A binder for this site has to solve two chemical problems at once. The surface is made mostly of loops, where flexible charged side chains, both acidic and basic, lie beside rigid, nonpolar prolines. The charges pay a price for leaving water unless they find polar partners, while the prolines offer little but shape to pack against.

The target is alpha-1,6-mannosyl-glycoprotein 6-beta-N-acetylglucosaminyltransferase from jawed vertebrates, possibly just one domain of it: MPYEFTCEGVLQRINAFIEKQDFCHGQVMWPPLSALQVKLAEPGQSCKQVCQEKQLICEPSFFQHLNKDKDLLKYEVTCQSSEMAKDIVVPSFDPKNKHCVFQGDLLLFSCAGAHPRHRRICPCRDFIKGQVALCKDCL

The starting binder is a nanobody: QVQLQESGGGLVQAGGSLRLSCKASGITSENYLMTWYRQAPGKERELVALIYSDGDVRTVDSVKGRFTISRDNVQNTVYLEMNNLKPEDTAVYYCNAYDEDLNKQYWGQGTQVTVSS

Modelled complex:
Amino acid sequence: MPYEFTCEGVLQRINAFIEKQDFCHGQVMWPPLSALQVKLAEPGQSCKQVCQEKQLICEPSFFQHLNKDKDLLKYEVTCQSSEMAKDIVVPSFDPKNKHCVFQGDLLLFSCAGAHPRHRRICPCRDFIKGQVALCKDCL
Amino acid sequence: QVQLQESGGGLVQAGGSLRLSCKASGITSENYLMTWYRQAPGKERELVALIYSDGDVRTVDSVKGRFTISRDNVQNTVYLEMNNLKPEDTAVYYCNAYDEDLNKQYWGQGTQVTVSS
């Protein structure tokens, strides 16, 4: 059910009219970053596949938040060395060498594709089918 | 060149077991990652299990506890022991070798596994 037709979505729209809130002026991010759940794919496994295995959906807009060494520390990925590459299968890391590879071309982020050696670092989220923004600027 | 030959596929009833073999020839390097994939009709190819040259193994959640990967370095053969087979395990199973020194992959021809209800 689209968010705009849920009880929460309807209530939020009503409250916005009453309180004159601007949900699209940086107050509502879709999908919200709080929905990010990072999963580590196995070699030979794509981000689409590891997210689906966990009953989640891969969210390509979140890859940019996983594209530096410091972004990975809280997910227990330690980079002893790193490099930039222009490939659809990054960000990823070699679990044996602790070598991290980050995306050098932000337009190449993709949930498809698998690296035969590296584990991909995958941005998953819960699926909310049909969720739409509450304002025209978010479409 | 490196060639991979799968064997051991066939028809089996649900709850049954099979052992797949992948014999590798022409391997000159000691650093090989060996992987089993499968592809069911109408679906994309998916990882099943892998084994590193040092013996470390990984398996996907859907077959964890039912499938076991192992290797025999003397015979240059990788095995996939499949237990408690289910109809959803029906697929063509492919062996893959990744030569870590050359950054090259090699694929077998595939072996059909069919699990009847």
């Amino acid at each position: 059910m689209p968010y705009e037709f849920t009880c929460e979505g309807v209530l939020q729209r009503i409250n916005a009219f009453i309180e004159k809130q601007d949900f699209c002026h940086g107050q509502v991010m879709w999908p919200p970053l709080s929905a990010l759940q990072v999963k580590l794919a196995e070699p030979g496994q794509s981000c689409k596949q590891v997210c689906q295995e966990k009953q989640l959906i891969c969210e390509p807009s979140f890859f940019q938040h996983l594209n530096k060494d410091k972004d990975l520390l809280k997910y227990e990925v330690t980079c002893q060395s790193s490099e930039m590459a222009k490939d659809i299968v990054v960000p990823s890391f070699d679990p044996k060498n602790k070598h991290c590879v980050f995306q050098g071309d932000l337009l190449l982020f993709s949930c498809a594709g698998a690296h035969p050696r590296h584990r991909r670092i995958c941005p998953c989220r819960d699926f909310i089918k049909g969720q739409v923004a509450l304002c025209k600027d978010c479409l | 060149q490196v060639q991979l030959q799968e064997s051991g596929g066939g028809l089996v009833q649900a709850g049954g077991s099979l052992r797949l073999s992948c014999k590798a020839s022409g391997i000159t390097s000691e650093n090989y990652l060996m992987t089993w994939y499968r592809q069911a009709p109408g679906k994309e190819r998916e990882l099943v299990a892998l084994i590193y040259s040092d013996g470390d193994v990984r398996t996907v959640d859907s077959v964890k506890g039912r499938f076991t990967i192992s290797r025999d370095n003397v015979q240059n053969t990788v095995y996939l022991e499949m237990n408690n087979l289910k109809p959803e395990d029906t697929a063509v199973y492919y062996c893959n070798a990744y030569d870590e020194d050359l950054n090259k992959q090699y694929w077998g021809q595939g072996t059909q596994v069919t699990v009847s209800s």

Residues are numbered sequentially along each chain, without an antibody numbering scheme. All structures and changes in binding here come from computation, not experiment. Each variant is built on, and compared with, the best design so far, called the template.

The first variant is Glu100→Val, in the binder's CDR3, where the glutamate packs against the target's Arg117 and forms a salt bridge with it. The mutation is predicted to weaken binding sharply, and no reliable complex emerges. Valine is short and uncharged, so it probably leaves the arginine without a partner.

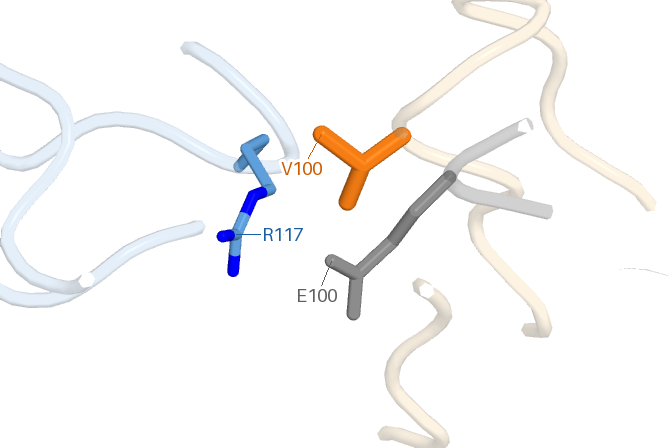
Glu100→Val overlaid on the template's pose near Arg117, with the old side chain gray, the new one orange and target residues blue. Only one of the repeated predictions is pictured each time, with dashes for its possible hydrogen bonds; the text goes by what most predictions agree on, which may be fewer bonds.

Also in CDR3, Gln105 rests against the target's Pro116. With Gln105→Tyr, predicted binding is greatly reduced and the binder's placement becomes uncertain. Aromatic rings often pair well with proline, but this spot may need a slimmer, more flexible side chain.

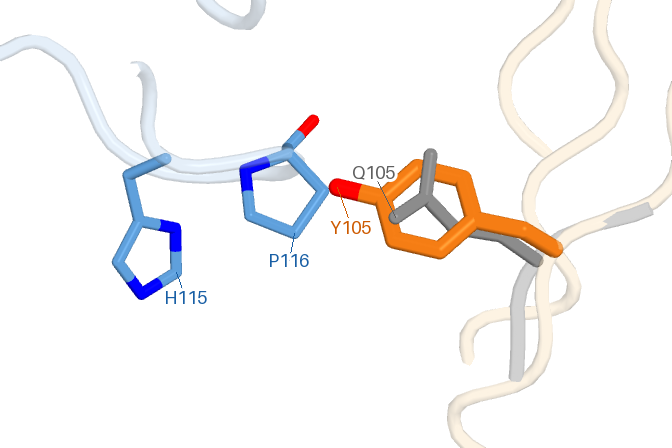
Gln105→Tyr beside the target's His115 and Pro116.

Arg58→Asn alters a CDR2 residue that packs on the target's Glu42 and forms a salt bridge with it, while lying close to the like charge of the target's Arg119. This variant scores far below the template, with no dependable pose. Asparagine removes the repulsion but may be too small to maintain contact with the glutamate.

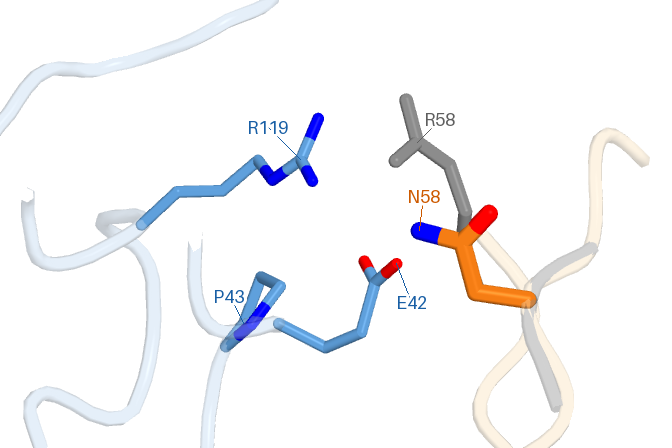
Arg58→Asn overlaid on the template's pose near the target's Glu42, Pro43 and Arg119.

Tyr98→Pro replaces a CDR3 ring that lies against the target's Pro116 and Arg117. It is predicted to diminish binding severely, and the model cannot settle on an interface. Proline gives up a broad packing surface and a backbone NH, so both the contact and the loop's shape could suffer.

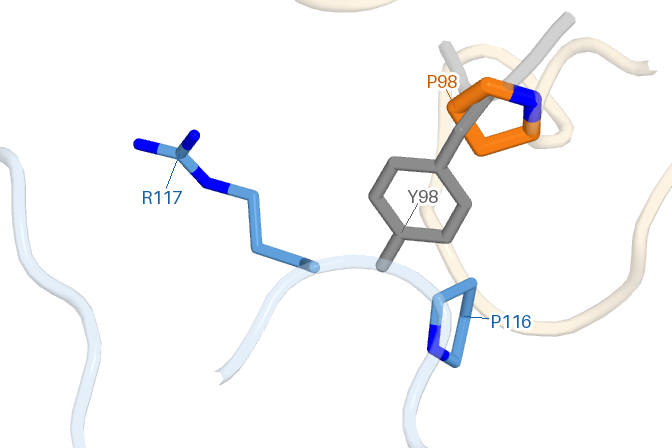
Tyr98→Pro overlaid on the template's pose near the target's Pro116 and Arg117.

In CDR2, Asp54 forms a salt bridge with the target's Lys96, as does the binder's nearby Asp56. Asp54→Pro scores well below the template and yields no trustworthy complex. The lost charge is a likely cause, and a stiffened backbone may add to it.

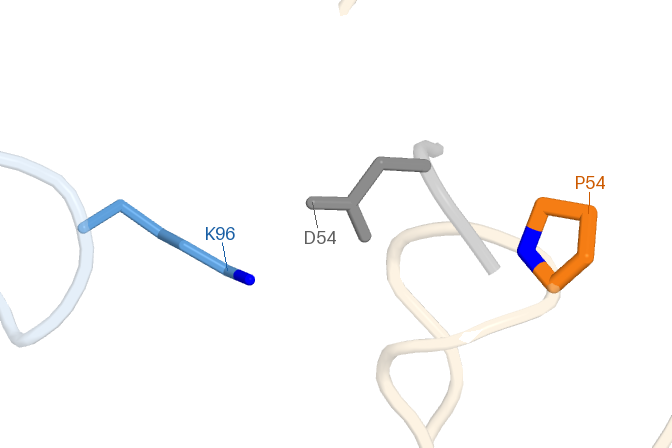
Asp54→Pro overlaid on the template's pose near the target's Lys96.

Arg58→Gln returns to the arginine paired with the target's Glu42, this time with a longer amide. Predicted binding is again much reduced, and the pose is unresolved. Perhaps neither amide offers enough surface or attraction to replace what arginine supplies.

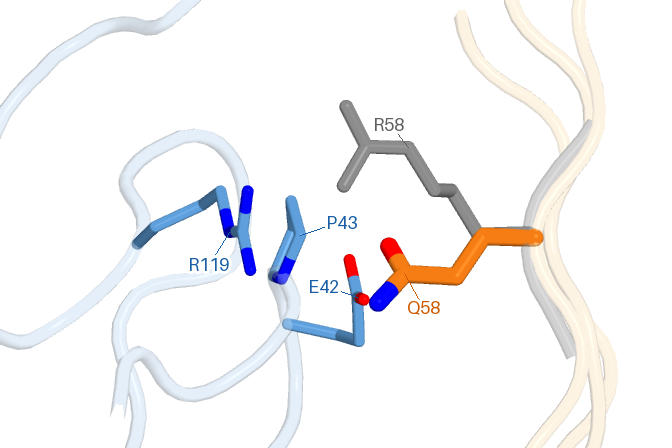
Arg58→Gln overlaid on the template's pose near the target's Glu42, Pro43 and Arg119.

Leu50→Val shortens a CDR2 side chain that packs against the target's Pro43. The mutation is predicted to weaken binding greatly, leaving no convincing arrangement of the two proteins. Valine is still hydrophobic, but it branches close to the backbone and probably falls short of the proline.

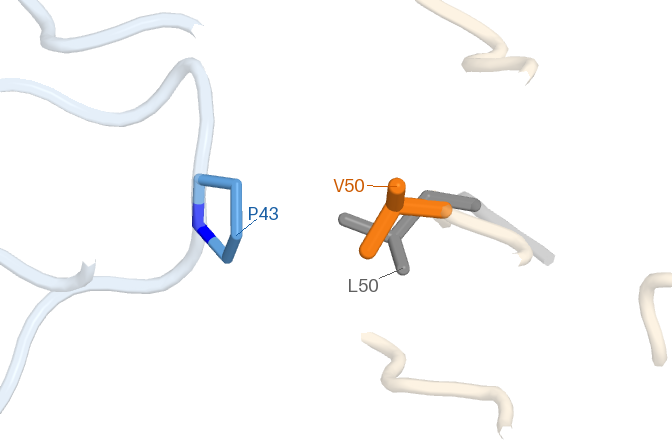
Leu50→Val beside the target's Pro43.

Tyr52, also in CDR2, lies against the target's Lys96. Tyr52→Val scores far below the template, without a reliable pose. An aromatic face can support a lysine's long hydrocarbon stem, and valine likely covers too little of it.

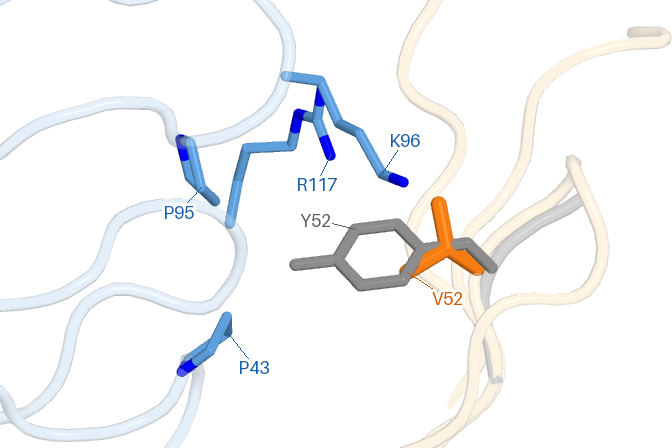
Tyr52→Val overlaid on the template's pose near the target's Pro43, Pro95, Lys96 and Arg117.

Tyr52→Asp swaps that same ring for a charge opposite to that of the target's Lys96. Predicted binding is drastically reduced, and the complex is poorly defined. With the binder's Asp54 and Asp56 already serving the lysine, another acid may add little while sacrificing the packing.

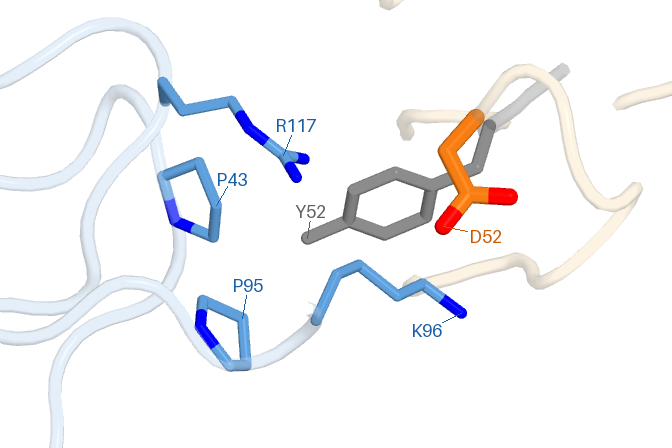
Tyr52→Asp overlaid on the template's pose near the target's Pro43, Pro95, Lys96 and Arg117.

Tyr52→Leu offers the target's Lys96 a larger aliphatic group in place of the ring. It too is predicted to diminish binding steeply, with no credible placement. Hydrophobicity alone seems insufficient, which points to tyrosine's flat shape, reach or hydroxyl.

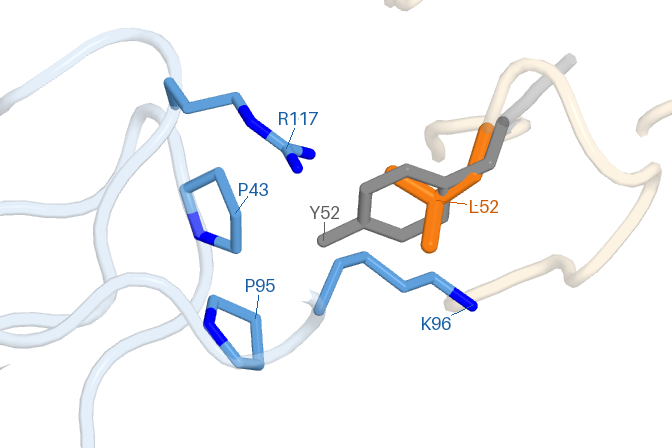
Tyr52→Leu overlaid on the template's pose near the target's Pro43, Pro95, Lys96 and Arg117.

Leu50→Met puts a longer, unbranched side chain where leucine meets the target's Pro43. This is predicted to strengthen binding, and the variant becomes the template. Methionine still packs on the proline, but the binder shifts, bringing its Leu33 and Tyr52 against the target's Arg117. In exchange, the binder's Arg45 and Asp61 lose backbone hydrogen bonds to the target's Gln49 and Glu53, respectively, and its Arg58 stops packing on Glu42 while keeping the salt bridge. Methionine's reach and flexibility plausibly let the binder settle more comfortably, consistent with the poor result for the shorter valine.

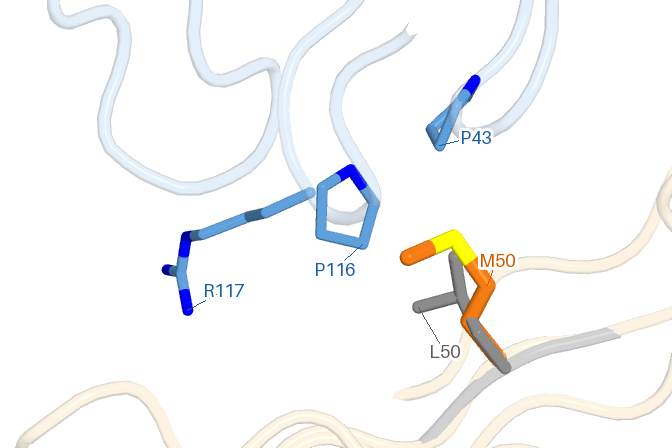
Leu50→Met, with the old binder overlaid on the new pose near the target's Pro43, Pro116 and Arg117.

On the Met50 template, Tyr52→Lys replaces a ring that now touches both Lys96 and Arg117 of the target. The variant scores far lower and has no well-defined pose. Like the other replacements here it removes the aromatic face, and it probably adds repulsion from two positive neighbors.

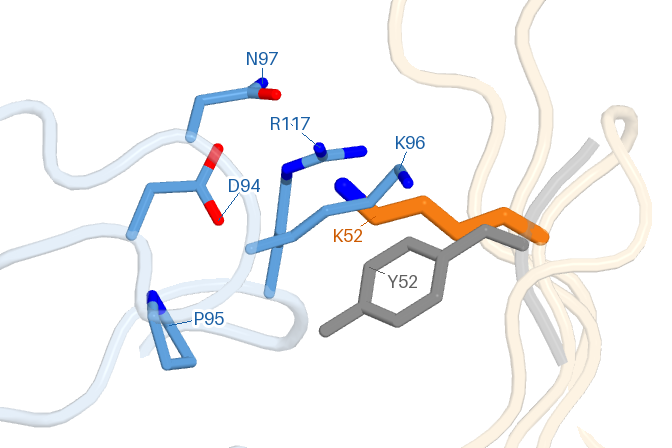
Tyr52→Lys overlaid on the template's pose near the target's Asp94, Pro95, Lys96, Asn97 and Arg117.

Asp54→Met exchanges a salt-bridge partner of the target's Lys96 for a flexible, nonpolar chain. Predicted binding is heavily reduced, and no firm interface is found. Methionine lacks proline's backbone constraints, so the two results together suggest that the aspartate itself matters, most likely for its charge.

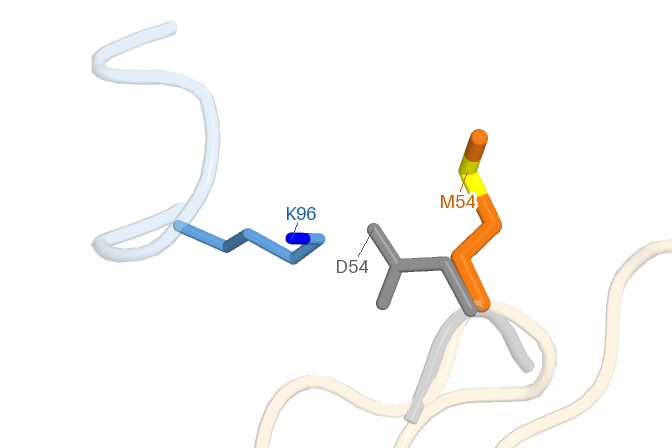
Asp54→Met overlaid on the template's pose near the target's Lys96.

Gln105→Leu makes the residue touching the target's Pro116 hydrophobic at a similar size. It is predicted to weaken binding substantially, and the pose is again uncertain. The contacts do not explain this, though both leucine and tyrosine lack glutamine's amide and slender shape.

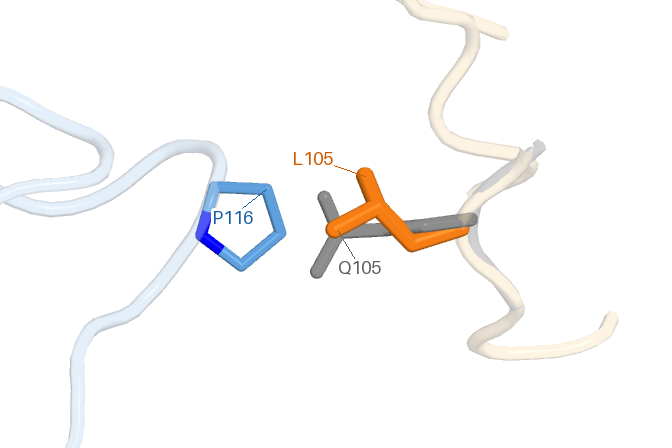
Gln105→Leu overlaid on the template's pose near the target's Pro116.

Glu100→Trp trades the salt bridge and packing with the target's Arg117 for a large ring of the kind that often stacks on arginine. It scores far below the template, with no dependable complex. Since small and large neutral residues both fare badly, the negative charge is probably what this position needs.

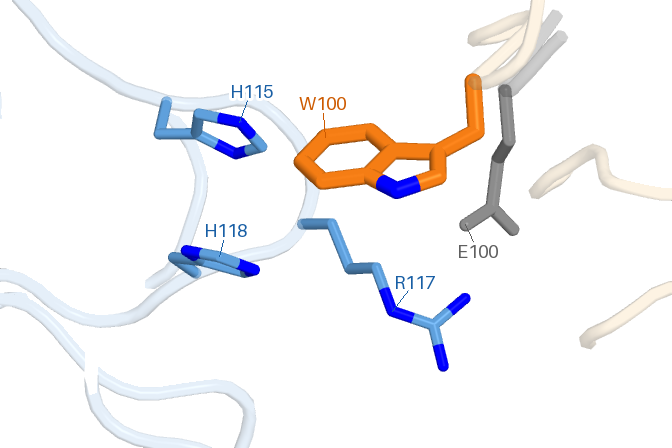
Glu100→Trp overlaid on the template's pose near the target's His115, Arg117 and His118.

Arg58→Tyr removes the salt bridge to the target's Glu42 along with the positive charge near its Arg119. The mutation is predicted to boost binding and is carried forward. Tyrosine hydrogen-bonds to Glu42 and packs against the target's Glu42, Pro43 and Pro95, while the binder's framework Val60 gains a contact with Glu42. The ring likely succeeds by combining a polar tip with broad, uncharged packing. Asparagine and glutamine also removed the charge, so relief of repulsion seems insufficient by itself, although they were tried before Met50 shifted the pose.

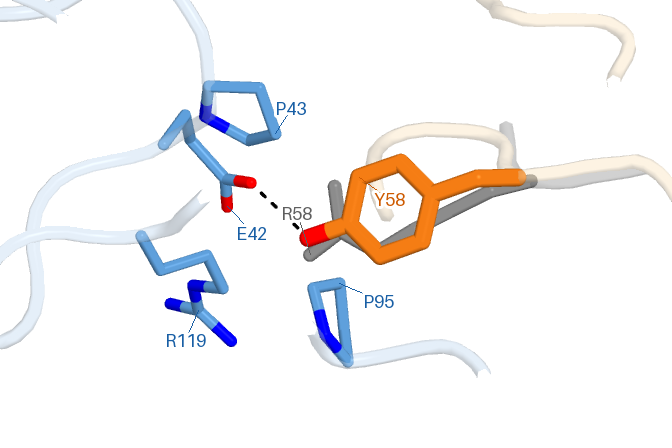
Arg58→Tyr beside the target's Glu42, Pro43, Pro95 and Arg119.

The best design overall carries Leu50→Met and Arg58→Tyr. It scores far above the starting nanobody, and its modelled interface is well defined: QVQLQESGGGLVQAGGSLRLSCKASGITSENYLMTWYRQAPGKERELVAMIYSDGDVYTVDSVKGRFTISRDNVQNTVYLEMNNLKPEDTAVYYCNAYDEDLNKQYWGQGTQVTVSS

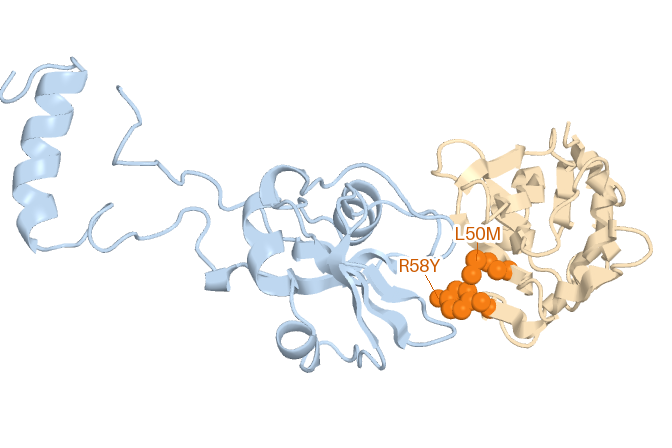
The final complex, with the target pale blue, the binder pale orange and the side chains that differ from the start as orange spheres.

The predictions favor a binder that gives this target's basic residues both an opposite charge and a surface to lie on. The acids Asp54 and Asp56 meet the target's Lys96, Glu100 meets its Arg117, and the ring of Tyr52 packs against both. Around the target's Glu42, Pro43 and Pro95, they favor a long, flexible hydrophobe at binder position 50 and a hydrogen-bonding aromatic at 58. Against the target's Pro116, they favor keeping Tyr98 and Gln105. The binder's Leu33, Tyr37, Glu44, Leu47 and Val60 also make contact but, like Asp56, were never varied.

The predictions argue against neutralizing binder positions 54 or 100, shortening 50, putting an amide at 58, losing the ring at 52, placing proline at 98, or making 105 bulkier or more hydrophobic.